The binder covers a mostly helical surface of a DUF4274 domain-containing protein from Bacillaceae, where leucines and aromatic rings lie among charged side chains and flanking loops. It is a 63-residue minibinder that meets this surface with its second and third helices. All structures and binding outcomes here are computed, not measured.

Target sequence: MKKATKHILDKFPMLEGKLEAYQNRDSIKDVMEPLNDVEETFLKLVWFFENPEDESFHLGWLYRDLDDDWLEFALELIAFYFREDTYLIKNPSFSLIREGDDYLNQTQFAGYLVENRLKYDRVKLNVYMKRGKIPKPDIKLSGQGYWSKSTVERFCEQEKERLF

Starting binder: FNPKEMEVYKTLPPMQQIHFRRGLKSLYEFRIIVRLTKSRDLKRRLQRITNILDSDLQDVINS

The two are predicted to dock like this:
Amino acid sequence: MKKATKHILDKFPMLEGKLEAYQNRDSIKDVMEPLNDVEETFLKLVWFFENPEDESFHLGWLYRDLDDDWLEFALELIAFYFREDTYLIKNPSFSLIREGDDYLNQTQFAGYLVENRLKYDRVKLNVYMKRGKIPKPDIKLSGQGYWSKSTVERFCEQEKERLF
Amino acid sequence: FNPKEMEVYKTLPPMQQIHFRRGLKSLYEFRIIVRLTKSRDLKRRLQRITNILDSDLQDVINS
Repeated sequence: MKKATKHILDKFPMLEGKLEAYQNRDSIKDVMEPLNDVEETFLKLVWFFENPEDESFHLGWLYRDLDDDWLEFALELIAFYFREDTYLIKNPSFSLIREGDDYLNQTQFAGYLVENRLKYDRVKLNVYMKRGKIPKPDIKLSGQGYWSKSTVERFCEQEKERLF
Repeated sequence: FNPKEMEVYKTLPPMQQIHFRRGLKSLYEFRIIVRLTKSRDLKRRLQRITNILDSDLQDVINS
């Protein structure tokens, strides 16, 4: 079972027994009929994760069938799947889903600040790093610095309090 | 695939070829979803996720 699938089952435990229906090629209608649209959509996503050679899944279904928070969750799980379940990505820049710290590179750090309405671009972030205004990277890989999500969030909230 | 993506694809083991292809297709579809999303807040949140997948796949391409 893929790690991404476990995250789905945590929110939709009624789907646990339905993974085998795809593999057994039982009537898909009978499996789907008791489920609402959101549950059906996430079951299809489970099948996408567990059957990598299946080409029937269409990500457009996520956009059509899910509201904002579920759509974000679904896309986050897909990115997590490629990072954690496929072994395609050797050195992921940060973890998307877990208790504990995710890590961001400098570009992602600046992007997080901009998303929180702080006027930071890469140039300003570089200047502040030279002046010691930015926390030290929590990890360095191949000469690149990475900050934990906790570090980035603390800095962002401190800057919001200073400026607002 | 562009030529750089095709070059990387050819070097991958068969299962990783499947994952690479599906990853790039997913990235393309993420970008379409972000483009179609009308809510400014949701578009920004989805773009952040899209950038993560893009960065990860670029690391594979540029390895």

On the binder's second helix, H19 and F20 rest on target L88, R22 hydrogen-bonds to target Y81 and the backbone of F48 and P52, and F30 and I33 cover target L59 and L75. On the third, L46, I49 and L53 extend the hydrophobic face, flanked by salt bridges from R45 and D56. Each variant mutates the template, meaning the best binder so far, and is compared with it.

We begin with I52S+L57M. In the template, I52 rests on target L96, and L57 grazes target L88. The short version: likely no change in predicted binding, so the template stays. S52 only brushes target R83 and S93, while M57 settles against target L88 and binder D56 gains a hydrogen bond to the backbone of target S93. Small gains and losses may cancel.

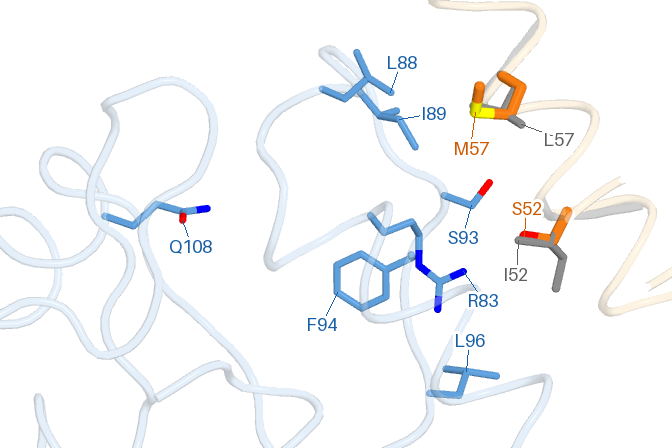
I52S+L57M near target R83, L88 and L96, with old side chains gray, new ones orange and target residues blue. Here and below, any dashes link polar atoms that lie close in one sampled model; the text follows the consensus of the predictions, so the two can differ.

In Q16L+E29G, the original glutamine lies against target L88 and hydrogen-bonds to the backbone of T86 and L88, while the glutamate leans on target L59. Against the target, this variant is predicted to perform better, and it becomes the template. L16 keeps the packing without the hydrogen bonds, and G29 hardly reaches target L59. Removing polar groups beside target leucines may help, though neither mutation can be credited alone.

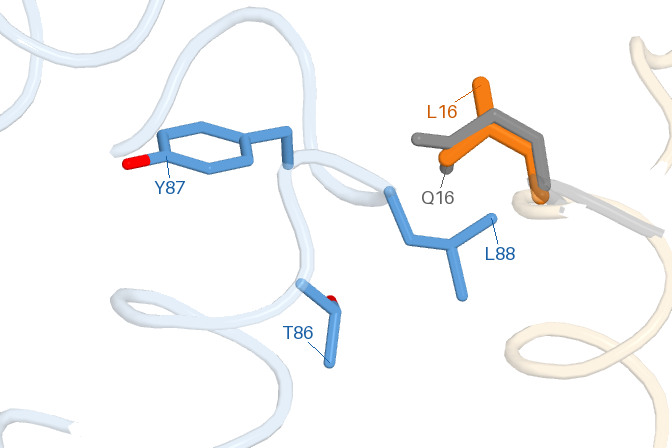
Q16L beside target T86, Y87 and L88.

Y28G+N51R changes two residues with no stable hold on the target. Here, modelled binding improves, and both mutations are carried forward. Neither new residue makes a lasting contact either, so the contacts do not explain the gain.

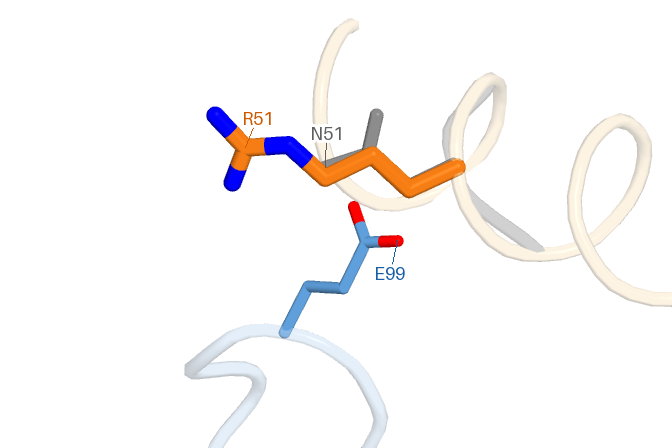
N51R near target E99, with the old binder laid onto the new pose.

D56N alters an aspartate that forms a salt bridge with target R83 and lies against I89. This mutation strongly disfavors predicted binding and is dropped. No reliable bound arrangement emerges, so there are no new contacts to read. Asparagine keeps roughly the shape of aspartate but lacks its charge, which points to the salt bridge as the important feature.

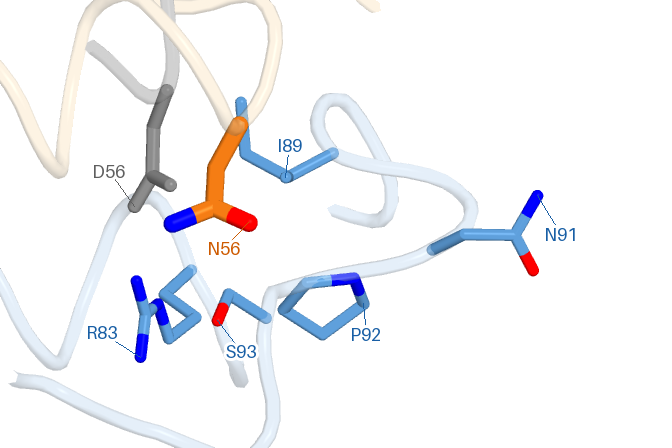
D56N overlaid on the template's pose, near target R83 and I89.

R51D+S55R replaces two residues that lack persistent target contacts. With it in place, the binder is expected to bind about the same, and the template stands. D51 stays free, and R55 skims target S93. A positive charge at binder position 51 therefore seems dispensable, unless the new arginine compensates.

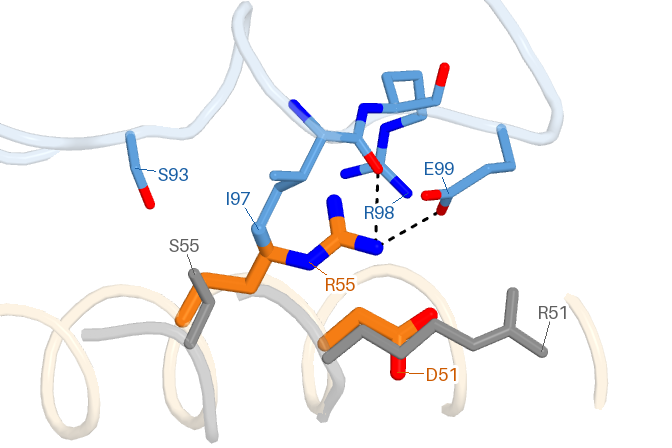
R51D+S55R with target S93, R98 and E99.

S26I replaces a serine in glancing contact with target F48, L59, I78 and F82. In short, predicted binding is likely unchanged, and serine stays. I26 fits against target F48, L59 and F82, but binder I33 loses touch with target L71. Packing gained in one place may be paid for in another.

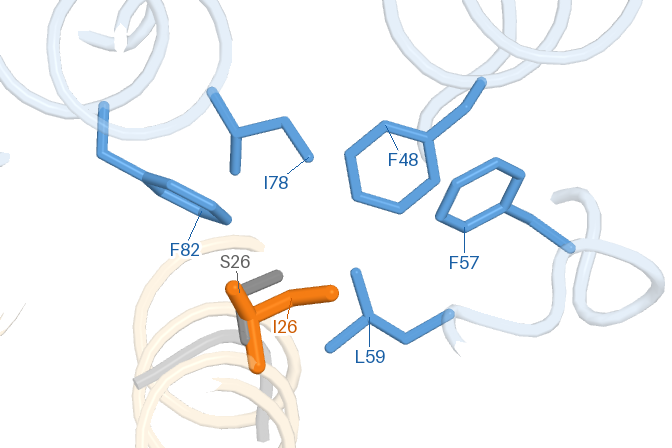
S26I among target F48, L59, I78 and F82.

F20I+D56P changes the ring resting on target L88 and the aspartate paired with target R83. The variant performs far worse than the template in prediction, with no dependable placement on the target. Proline removes the charge and can disrupt a helix, which could suffice, although F20I may contribute.

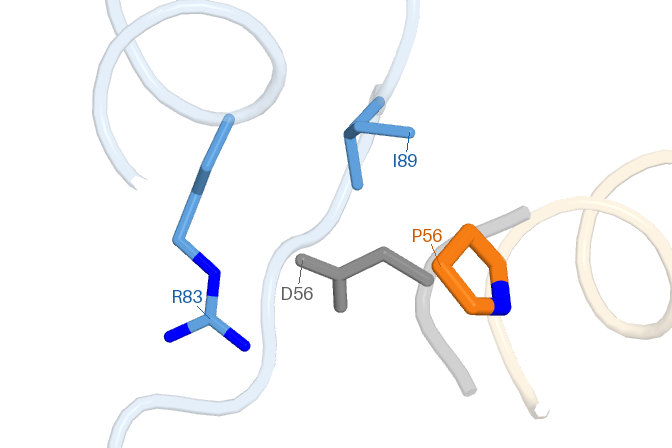
D56P overlaid on the template's pose, beside target R83 and I89.

In I33L+D59Y, the isoleucine sits among target L59, Y63, L71 and L75, while the aspartate has no regular partner. Computed binding suffers badly, and the complex is too uncertain to interpret. Leucine branches differently and may fit this hydrophobic patch poorly, but its effect cannot be separated from the tyrosine's.

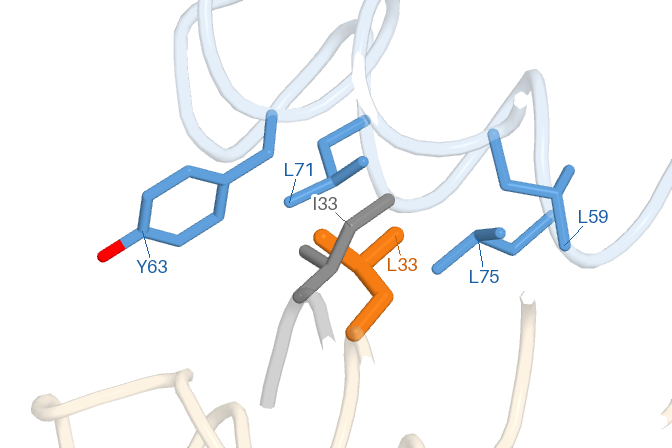
I33L among target L59, Y63, L71 and L75.

R48E+V60T alters an arginine that grazes target Y103 and a valine that rests on target L88. The pair strongly disfavors modelled binding, leaving no trustworthy complex. Threonine would put a hydroxyl against a leucine, and glutamate adds negative charge near an acidic target. Either could be costly.

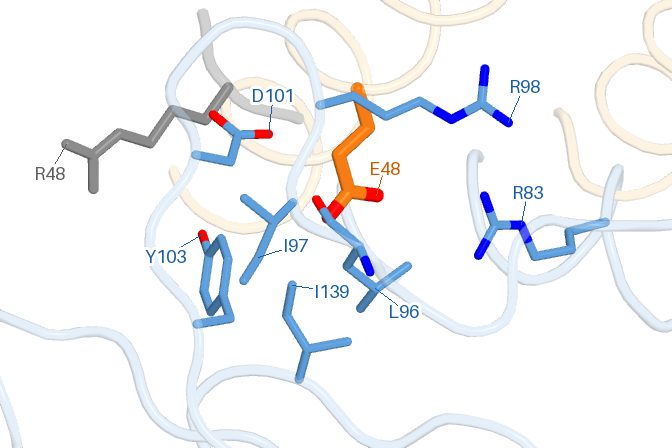
R48E overlaid on the template's pose, near target R98, D101 and Y103.

In R45K+S55D, the arginine forms salt bridges in the acidic patch of target D69 and E72, while the serine has no settled contact. With these mutations, the binder is expected to bind far worse, and its position becomes uncertain. Lysine keeps the charge but may not reproduce arginine's reach and hydrogen bonding. Aspartate could also weaken the helix.

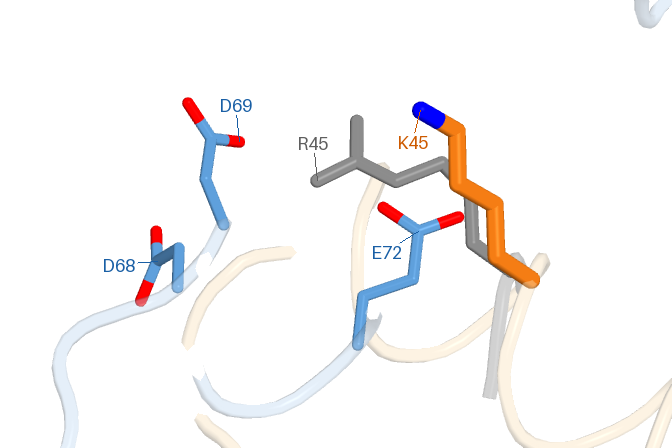
R45K overlaid on the template's pose, facing target D68, D69 and E72.

L42F+L46K replaces one leucine lying against target D68 and another nestled among target L71, E72 and L75. The short version: much worse predicted binding, with no credible docking. Burying lysine's charge between leucines is a plausible cause, though the larger ring at binder position 42 may also interfere.

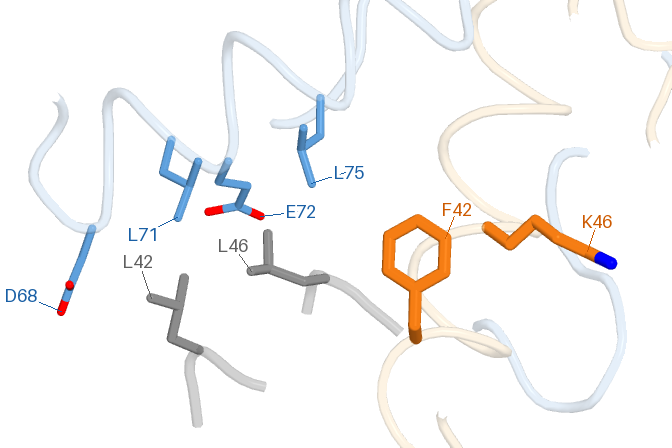
L42F+L46K overlaid on the template's pose, with target D68, L71, E72 and L75.

S55E+D56I changes the unengaged serine and its neighbor, the partner of target R83. Against the target, this variant is predicted to fare far worse than the template and finds no convincing position. Isoleucine cannot form the salt bridge, and a glutamate one position earlier apparently cannot stand in.

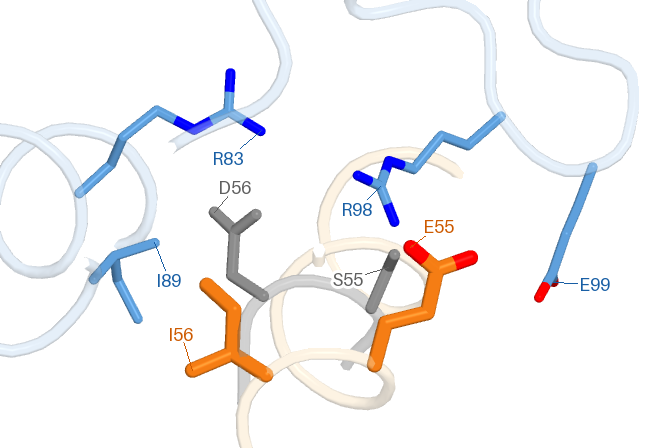
S55E+D56I overlaid on the template's pose, near target R83, I89 and R98.

I52V shortens the side chain that meets target L96. Modelled binding is essentially unaffected, and isoleucine is retained. V52 makes only a faint contact with target R83. As with the earlier serine here, the lost packing seems to matter little.

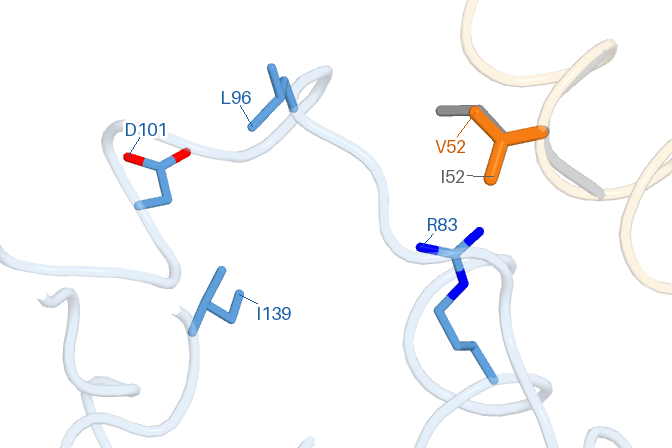
I52V near target R83 and L96.

In R21M+R48E, the first arginine forms a salt bridge with target E55, and the second brushes target Y103. Together the mutations weigh heavily against predicted binding, and no clear complex forms. Losing the salt bridge may hurt. However, R48E has now appeared in two large setbacks, making it a suspect without isolating it.

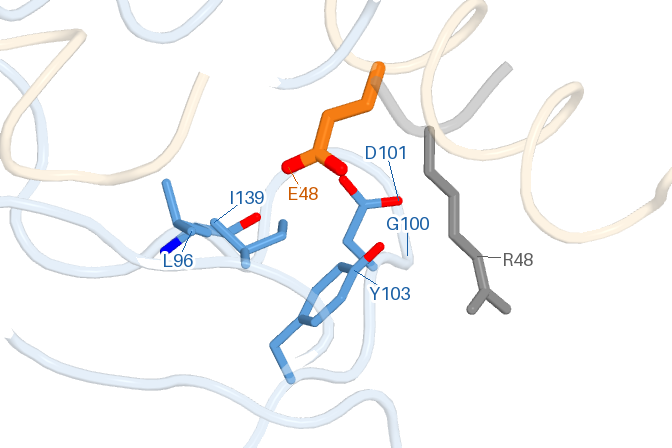
R48E overlaid on the template's pose, near target L96, D101 and Y103.

L42P+L46Y returns to the leucines that cover target D68, L71, E72 and L75. With this pair in place, the binder is expected to bind far worse, and it cannot be placed reliably. Proline may distort the third helix, and tyrosine may be too bulky for the space L46 fills.

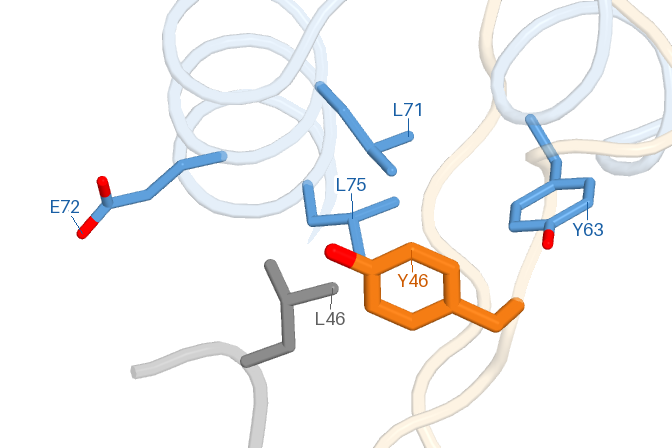
L46Y overlaid on the template's pose, among target Y63, L71, E72 and L75.

D56L replaces the aspartate that pairs with target R83 and rests on I89. In brief, predicted binding is far worse, with no reliable bound arrangement. Like asparagine, proline and isoleucine here, leucine lacks the negative charge, which again implicates the salt bridge.

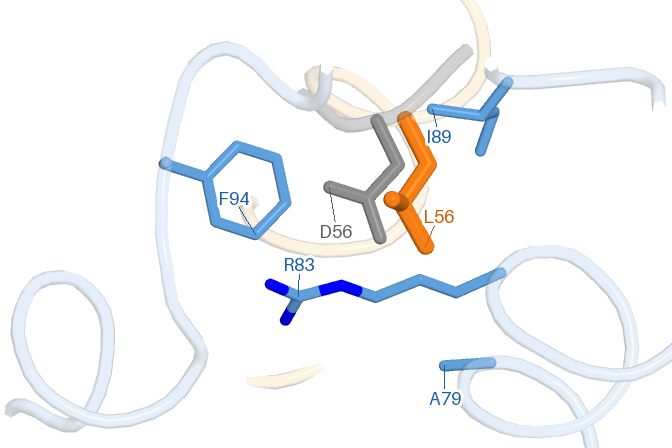
D56L near target A79, R83, I89 and F94.

S55Q changes only the serine, which has no consistent target partner. The variant is predicted to perform on par with the template, which is kept. Glutamine makes no lasting contact either, suggesting that this position contributes little directly.

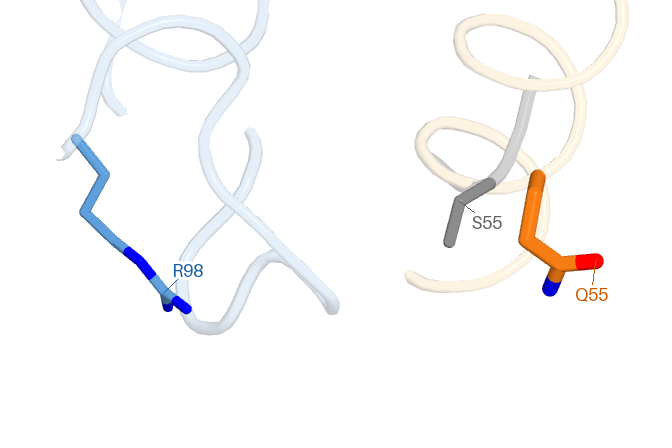
S55Q near target R98.

F1M replaces the binder's first residue, in a loop with no sustained target contact. Computed binding improves, and the variant becomes the template. Methionine does not engage the target either, so the interface offers no explanation.

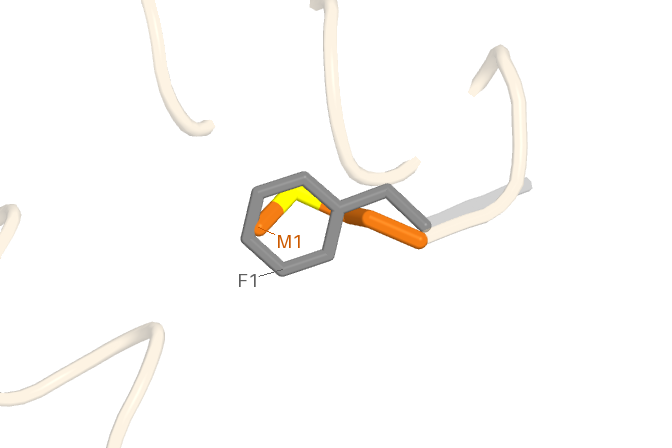
F1M, with no target residue close enough to draw.

In T37I+L42Y, the loop threonine lightly touches target Y63, and the leucine lies against target D68. These mutations strongly disfavor predicted binding, give no well-defined complex and are dropped. Every variant replacing L42 fares badly, which suggests a need for leucine's shape, but each carries a second mutation.

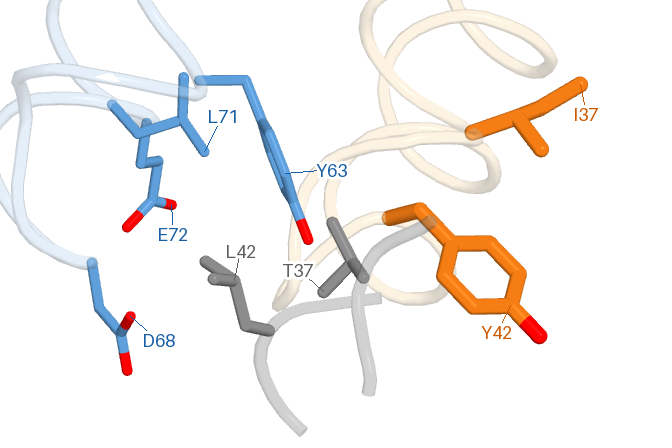
T37I+L42Y overlaid on the template's pose, near target Y63, D68 and L71.

The best design overall is Q16L+E29G+Y28G+N51R+F1M. It is predicted to bind far better than the starting binder, with a confidently modelled interface.

Final binder: MNPKEMEVYKTLPPMLQIHFRRGLKSLGGFRIIVRLTKSRDLKRRLQRITRILDSDLQDVINS

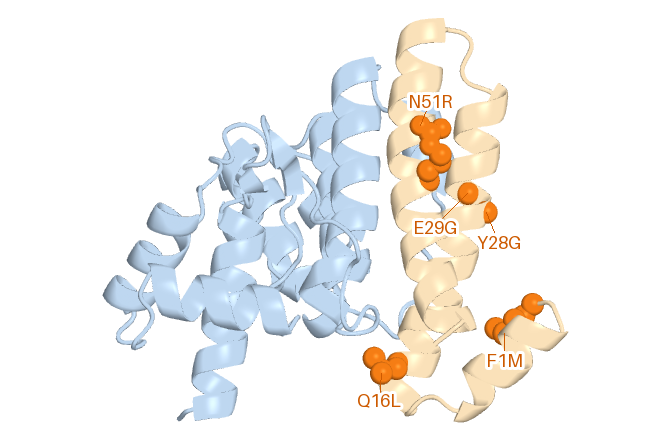
The whole final complex, with the target pale blue, the binder pale orange and side chains that differ from the start as orange spheres.

For this target, the predictions favor a hydrophobic face flanked by well-placed charges. Binder L16, F20 and V60 gather around target L88, while binder F30, I33, L46 and I49 cover the patch around target L59, L71 and L75. Binder R22 supplies hydrogen bonds, although it, F30 and I49 are never varied. The clearest preference is for aspartate at binder position 56, opposite target R83, where even asparagine is strongly disfavored. Paired mutations suggest, less firmly, keeping the binder's hydrophobic F20, I33, L42, L46 and V60, along with R48 and the arginines R21 and R45 that face target E55 and E72.

Binder positions 26, 51, 52 and 55 accept some substitutions with little predicted effect, and the gains come with less polar residues at 16 and 29 together, or with changes outside the direct contacts. The predictions argue against removing the charge at 56 and, more tentatively, against glutamate at 48, proline in the third helix, and charged or aromatic replacements for the leucines at 42 and 46.